Interviewer: A histidine on one of the target's helices meets several nanobody side chains at once. It belongs to a DUF4911 domain-containing protein from Saganbacteria, and our numbering runs sequentially along each chain.

The target is: MKNSIDYYIKVPAKDIHFWCPFFEAFEGMLVLRTPNPPEGEIGILHISVSPDFKEQFEGEVKKHGLEFTNI

The starting nanobody is: QVQLQESGGGLVQTGGSLRLSCKASGRFFNLIVEAWSRQAPGKQREFVASIARSDGSTYYSGSVKGRFTVSRDNAKETVYLQMNDLKPEDSAVYYCAALDEVPLGGYYEIKAYWGRGTQVTVSS

Modelled complex:
């Protein structure tokens, strides 16, 4: 995806099975990756987002109380 | 390659129930979770429910929690969505998904496979 915007979101590792399908439902708007290997109780979602979806994506993150992080 | 087939949709009255099925076939690197999403006309596709392959843990969107149940029959390689107490706002095309964790050097990419969908219509 050219011109994508990269975000990193910290979530509890146990919740990966919710957040992955949650974000994948936004078909065609983002690409989801995870670090390899998982580290402890915290998982990191690496999400590359289409610029056209940027504002909606950030709204979803805020709506659900998720935290952006730096790697 | 990977194919997903939903069934069980239809027309139902408010307060009624339906059970959706999704049969997955093909090869995965590491299938981690199966899920249901839905899309009503003119709206964004939204997450409904998921079930983890590792331990069978289930997750629900707030709008369906307590009314819908996701489950898996490993012998039949089929995932179900039991929908109870249906409301007109539940009307949508329902899609099942299988999420595969594919290694890519120093990270994994989540590859989602989606079915063609099955229509659920809840009359008032």
């Amino acid at each position: 995806m050219k011109n994508s915007i990269d975000y990193y979101i910290k979530v509890p590792a146990k919740d990966i099975h919710f957040w992955c399908p949650f974000f994948e439902a936004f078909e065609g708007m983002l690409v989801l990756r995870t670090p390899n290997p998982p580290e402890g109780e915290i998982g990191i979602l690496h999400i590359s987002v289409s610029p056209d979806f940027k504002e909606q994506f950030e709204g979803e993150v805020k709506k659900h109380g998720l935290e952006f992080t730096n790697i | 390659q990977v194919q997903l087939q939903e069934s069980g949709g239809g027309l139902v009255q408010t307060g009624g129930s339906l059970r959706l099925s999704c049969k997955a076939s093909g090869r995965f690197f590491n299938l981690i979770v199966e899920a249901w999403s839905r899309q009503a006309p003119g709206k964004q596709r939204e997450f409904v429910a998921s079930i983890a392959r590792s331990d069978g843990s289930t997750y629900y969107s707030g709008s369906v929690k307590g009314r819908f149940t996701v489950s898996r029959d490993n012998a039949k390689e089929t995932v179900y969505l039991q929908m109870n107490d249906l409301k007109p706002e539940d009307s949508a095309v329902y899609y099942c998904a299988a999420l595969d964790e594919v290694p890519l050097g120093g990270y994994y990419e989540i590859k989602a496979y989606w079915g063609r969908g099955t229509q659920v219509t809840v009359s008032s």

What surrounds that histidine?

Designer: It is His17, on a helical face with Phe18 and Pro21 that the binder's CDR1, CDR2 and framework cover. CDR3 reaches the target's strand from Val31 to Thr34. All structures and binding outcomes here come from computation, with nothing measured.

Interviewer: What about threonine in place of Ile32, phenylalanine in place of Tyr107 and valine in place of Tyr108?

Designer: Ile32 in CDR1 grazes target His17. In CDR3, Tyr107 rests on target Arg33, while Tyr108 hydrogen-bonds to target Thr34 and Asn36. This design is expected to be a much weaker binder. It has no reliable pose, so the cause is unclear.

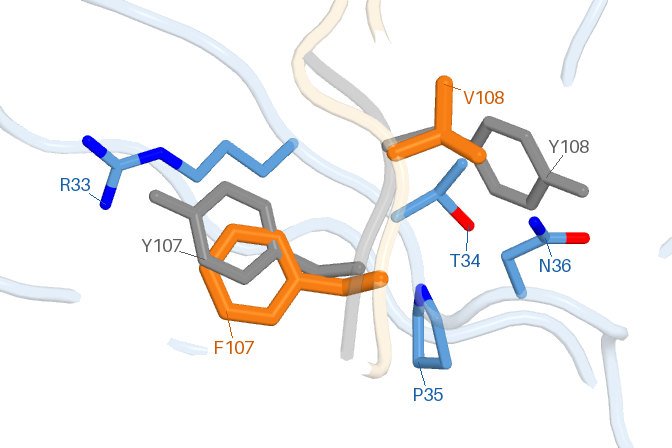
Valine in place of Tyr108 and phenylalanine in place of Tyr107 near target Arg33 to Asn36, with old side chains gray, new ones orange and the target's residues blue. The close-ups each come from a single predicted structure, whose polar contacts are dashed; the text counts only contacts that most of the models share.

Interviewer: And threonine in place of Phe29, with aspartate in place of Leu104?

Designer: Neither old residue, in CDR1 and CDR3 respectively, touches the target steadily. The pair is predicted to be helpful, and this becomes the parent, the best design so far, on which further mutations are made. Thr29 makes no steady contact, but Asp104 forms a salt bridge with target Arg33, the likelier source of the gain.

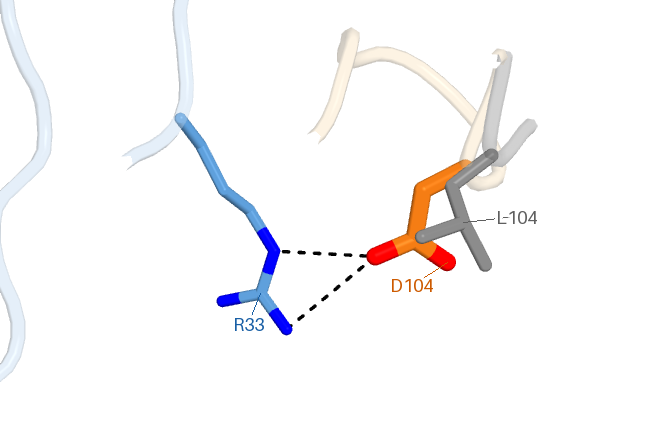
Aspartate in place of Leu104, with target Arg33.

Interviewer: How about threonine in place of Tyr108 and aspartate in place of Ile110?

Designer: Both old residues pair backbones with the target's strand, Tyr108 at Thr34 and Ile110 at Leu32, and Ile110 packs against both those target residues. The mutations are predicted to be very harmful, leaving no dependable pose. Burying a charge where isoleucine sat may be costly.

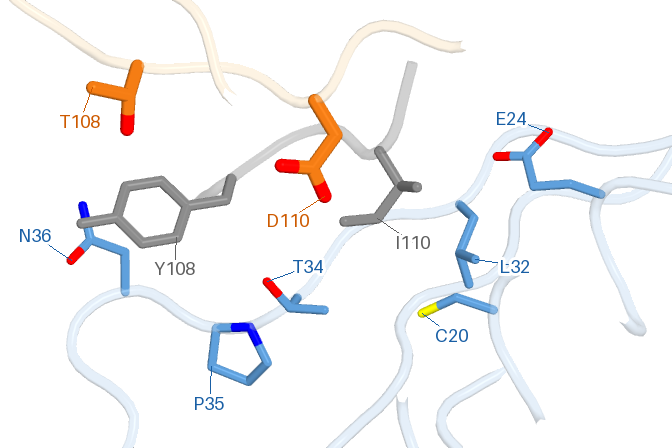
Aspartate in place of Ile110 and threonine in place of Tyr108, overlaid on the parent's pose near target Leu32 and Thr34.

Interviewer: Take leucine in place of Ile32, proline in place of Ser50 and glutamine in place of Tyr107.

Designer: Ile32 brushes target His17, and Tyr107 lies along target Arg33 to Pro35. Ser50 in CDR2 hydrogen-bonds to the backbone of target His17 and touches Pro21. A much weaker binder is expected, with no settled pose. Proline cannot donate that hydrogen bond, though any of the three could contribute.

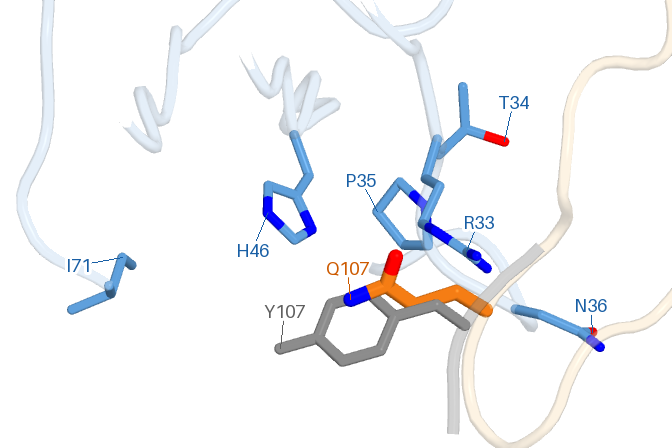
Glutamine in place of Tyr107, near target Arg33, Pro35 and His46.

Interviewer: What of methionine in place of Ser50 and arginine in place of Ser54?

Designer: Ser50 has that bond to the target's helix, while Ser54, also in CDR2, hardly reaches target His17. These are predicted to be very harmful. No trustworthy pose emerges, and methionine may be too long for the serine's space.

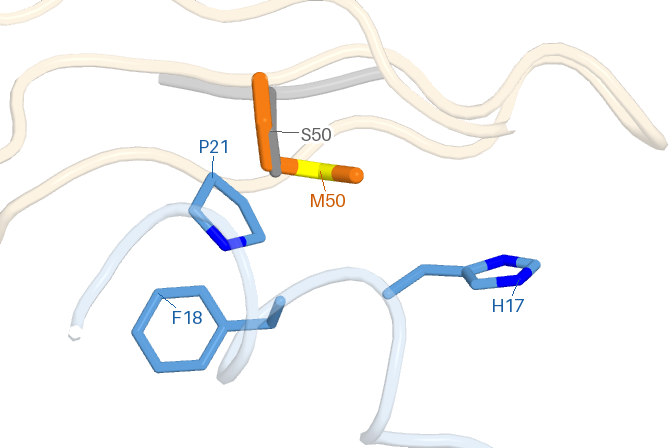
Methionine in place of Ser50, beside target His17, Phe18 and Pro21.

Interviewer: Suppose we put glutamate in place of both Val102 and Tyr107.

Designer: Val102 in CDR3 has no lasting contact, and Tyr107 covers target Arg33 to Pro35. The result is expected to be a much stronger binder and becomes the parent. Glu107 still packs against target Arg33 and Pro35, adding a salt bridge to the arginine and a hydrogen bond to target His46. Glu102 finds no steady partner, so I infer that an acid suits position 107, although the mutations come together.

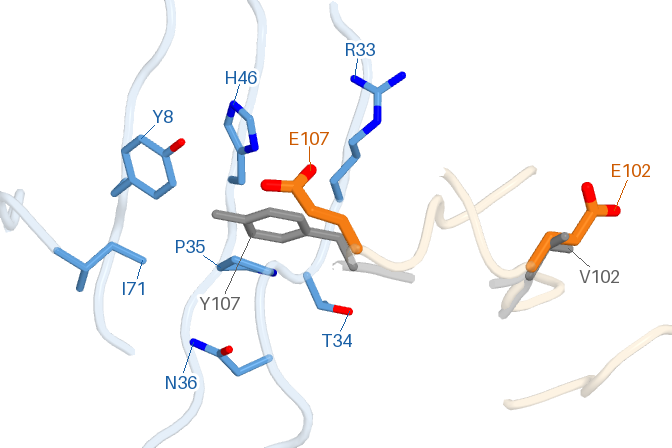
Glutamate in place of Tyr107 and Val102, with target Arg33, Pro35 and His46.

Interviewer: And leucine in place of Tyr108, with isoleucine in place of Ala112?

Designer: Tyr108 holds the backbone of target Thr34 and now leans on Pro37, while Ala112 in CDR3 touches target Glu24. The prediction is that this is very harmful. Leu108 keeps the backbone bond and meets target Asn36, and Ile112 still touches Glu24. But binder Leu99 loses target Glu24 and Glu107 loses target Pro35, suggesting a slightly displaced loop.

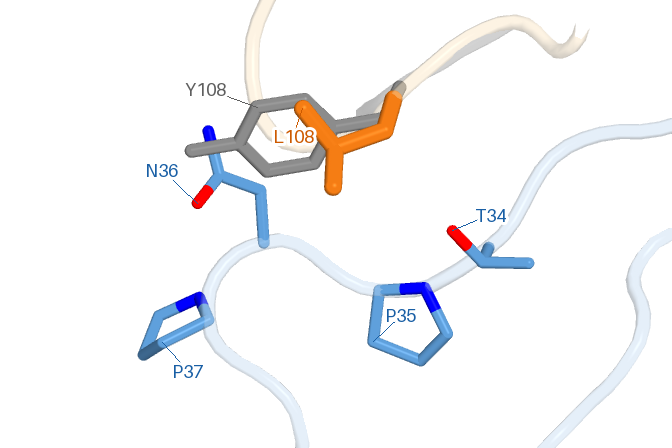
Leucine in place of Tyr108, near target Thr34, Asn36 and Pro37.

Interviewer: What happens with tyrosine in place of Ser50 and serine in place of Ala112?

Designer: Ser50 sits against target His17 and Pro21, and Ala112 against target Glu24. This is expected to be a far weaker binder, without a credible pose. The ring at position 50 may crowd the helix.

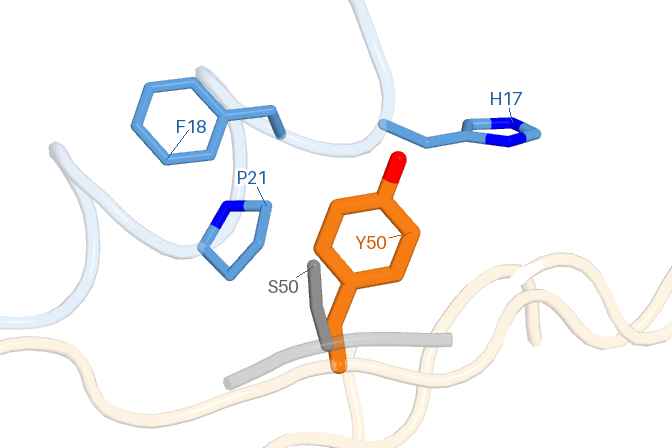
Tyrosine in place of Ser50, beside target His17, Phe18 and Pro21.

Interviewer: Consider arginine in place of Ser50, valine in place of Leu99 and leucine in place of Glu101.

Designer: Ser50 bonds to target His17. In CDR3, Leu99 packs against target Cys20, Pro21 and Glu24, and Glu101 skims target Thr34. Together they are predicted to be very harmful. Arg50 moves to target Lys14, Val99 to His17 and Leu101 to Pro37, while framework Phe47 loses target Phe18 and Phe22. The binder appears to shift, giving up aromatic packing.

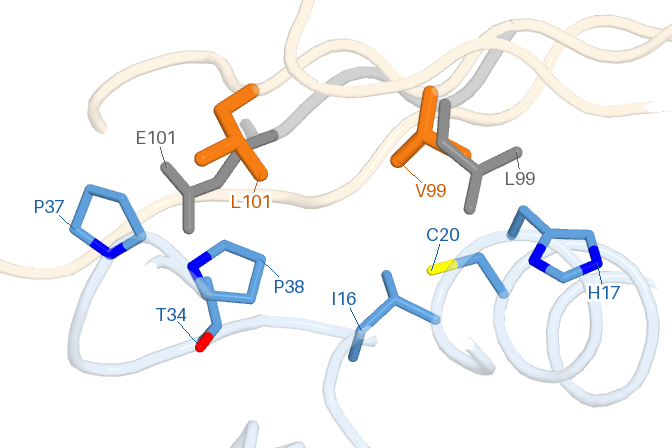
Valine in place of Leu99 and leucine in place of Glu101 near target His17, Cys20 and Pro37, with the parent overlaid on the new pose.

Interviewer: How does isoleucine in place of Glu107 fare, with leucine in place of Tyr108?

Designer: Glu107 engages target Arg33 and His46, and Tyr108 target Thr34 and Pro37. We expect a weaker binder. Ile107 merely packs on the arginine, and Leu108 touches target Asn36 without the Thr34 backbone bond. The salt bridges from binder Asp104 and Arg45 also go, so lost polar pairing probably matters.

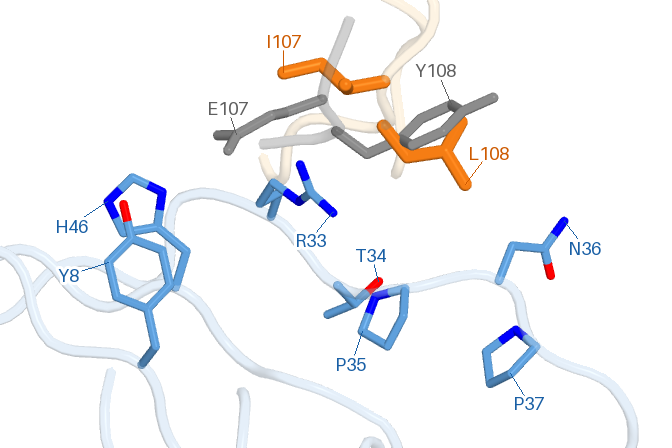
Isoleucine in place of Glu107 and leucine in place of Tyr108, near target Arg33, Thr34 and His46.

Interviewer: And lysine in place of Ser50, with valine in place of Leu99?

Designer: Both old residues touch target Pro21, and Ser50 bonds to the helix backbone. The pair is predicted to be severely harmful, and the pose is uncertain. Lengthening one side chain while shortening the other may spoil the fit around that proline.

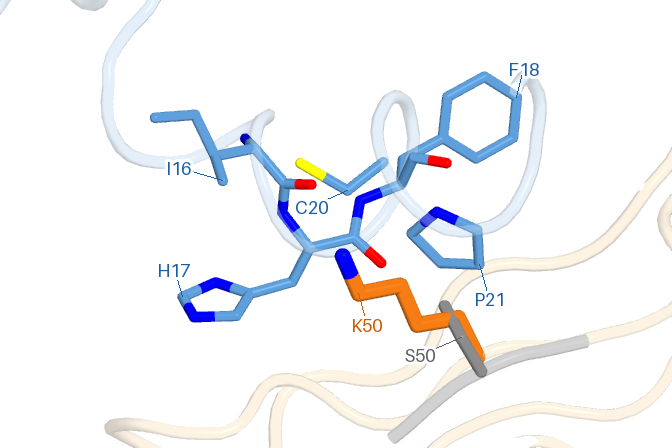
Lysine in place of Ser50, overlaid on the parent's pose beside target His17 and Pro21.

Interviewer: What about proline in place of Val33, aspartate in place of Gly106 and leucine in place of Tyr108?

Designer: Val33 in CDR1 packs against target His17 and Pro21. Gly106 in CDR3 grazes target Pro35, and Tyr108 holds target Thr34. This design is expected to be a weaker binder. Asp106 gains a backbone bond to target Asn36 and Leu108 keeps the one to Thr34, but Pro33 loses steady contact. Binder Ala35 also leaves target Pro21 and Ser50 loses its bond, so a looser hold on the helix may outweigh the gain.

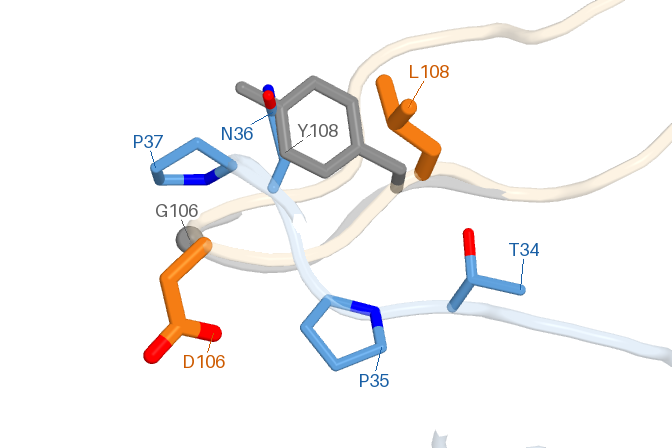
Leucine in place of Tyr108 and aspartate in place of Gly106, near target Thr34 to Pro37.

Interviewer: Take tyrosine in place of Arg53 and phenylalanine in place of Leu99.

Designer: Arg53 in CDR2 has no steady contact, whereas Leu99 meets target Cys20, Pro21 and Glu24. A far weaker binder is expected. Tyr53 stays clear, Phe99 loses target Cys20, and binder Tyr59 gains a hydrogen bond to target Asp15. Leucine's shape may fit best, but these modest changes don't explain so large a drop.

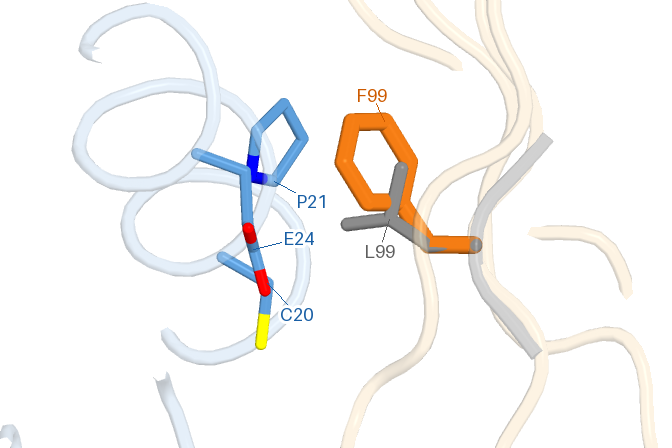
Phenylalanine in place of Leu99, with target Cys20, Pro21 and Glu24.

Interviewer: And tyrosine in place of Thr29, with serine in place of Ala52?

Designer: Thr29 makes no steady contact, and Ala52 in CDR2 rests on target His17. These are predicted to be harmless, with about the same result, so the parent stays. Tyr29 finds no partner, and Ser52 adds a hydrogen bond to the histidine. That bond may only repay the cost of taking a hydroxyl out of water.

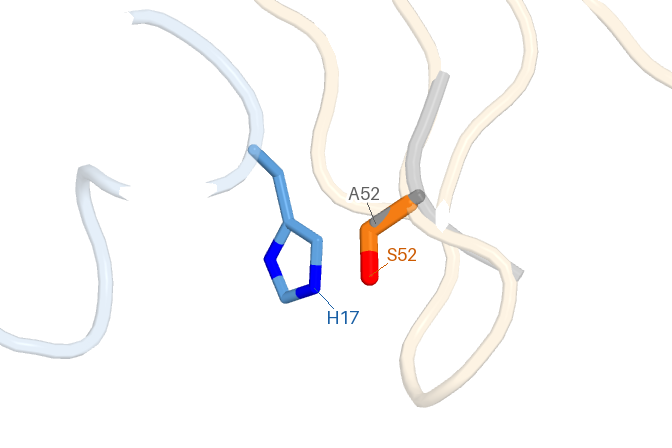
Serine in place of Ala52, beside target His17.

Interviewer: How about threonine in place of Val33, aspartate in place of Ser54 and lysine in place of Glu101?

Designer: Val33 packs against target His17 and Pro21, while Ser54 and Glu101 only brush target His17 and Thr34, respectively. The combination is predicted to be helpful and becomes the parent. Thr33 keeps the packing and hydrogen-bonds to the histidine, as the backbone of binder Ile32 now does too. Asp54 and Lys101 remain marginal. Threonine, shaped like valine but bearing a hydroxyl, is a plausible cause, though it isn't tested alone.

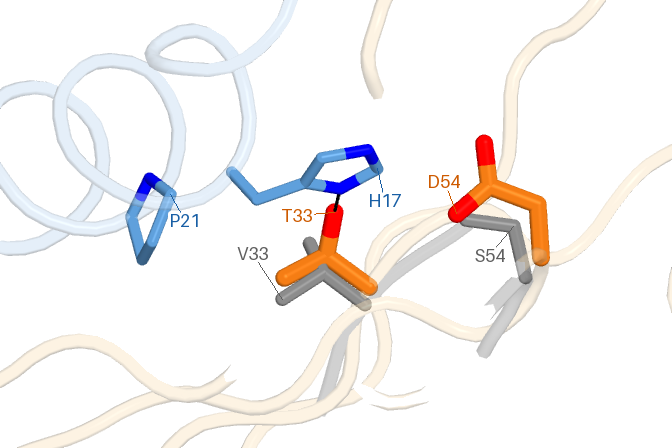
Threonine in place of Val33 and aspartate in place of Ser54, with target His17 and Pro21.

Interviewer: What of histidine in place of Ile32, methionine in place of Thr33 and phenylalanine in place of Glu107?

Designer: Ile32 and Thr33 hydrogen-bond to target His17, and Glu107 to target His46. This is expected to be a much weaker binder. His32 barely reaches the helix, Met33 keeps only the packing, and Phe107 spreads over target Arg33 to Pro35 and His46. Extra packing seemingly cannot replace those hydrogen bonds.

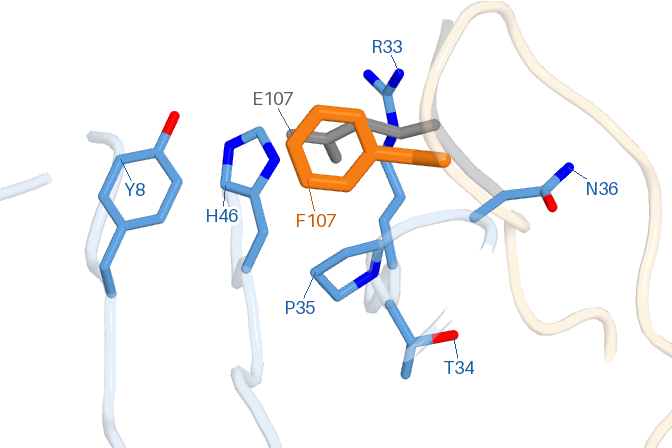
Phenylalanine in place of Glu107, near target Arg33, Pro35 and His46.

Interviewer: Which design is best overall?

Designer: The last parent, carrying Thr29, Thr33, Asp54, Lys101, Glu102, Asp104 and Glu107. Its modelled interface is confident, and it is expected to be a much stronger binder than the start.

Its sequence is: QVQLQESGGGLVQTGGSLRLSCKASGRFTNLITEAWSRQAPGKQREFVASIARDDGSTYYSGSVKGRFTVSRDNAKETVYLQMNDLKPEDSAVYYCAALDKEPDGGEYEIKAYWGRGTQVTVSS

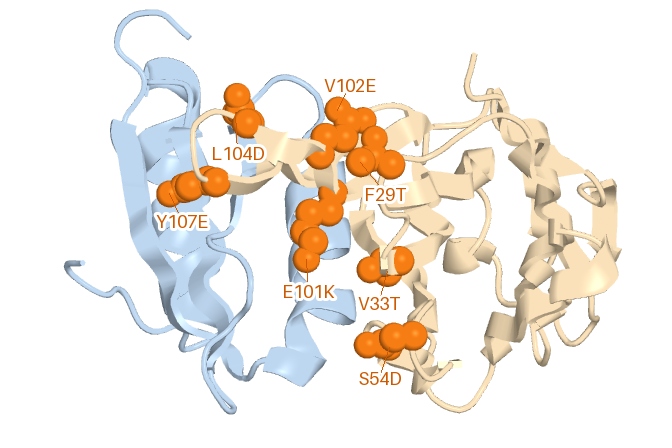
The final complex, with the target pale blue, the binder pale orange and side chains that differ from the start as orange spheres.

Interviewer: So what does this target want?

Designer: The predictions favor small side chains around target His17: threonine at binder position 33, serine at 50, and alanine or serine at 52. Binder Phe47, Tyr59, Leu99 and Trp114 supply aromatic and aliphatic packing on the helical face, and Arg45 pairs with target Glu27. Along the strand, the predictions favor keeping binder Tyr108 and Ile110 with their backbone bonds, plus acids at 104 and 107 facing target Arg33 and His46.

They disfavor bulk or proline at binder position 50, charge at 110, hydrophobic residues at 107, and replacing Ile32, Leu99, Tyr108 or Ala112. Every design combines mutations, so each single-position preference remains an inference.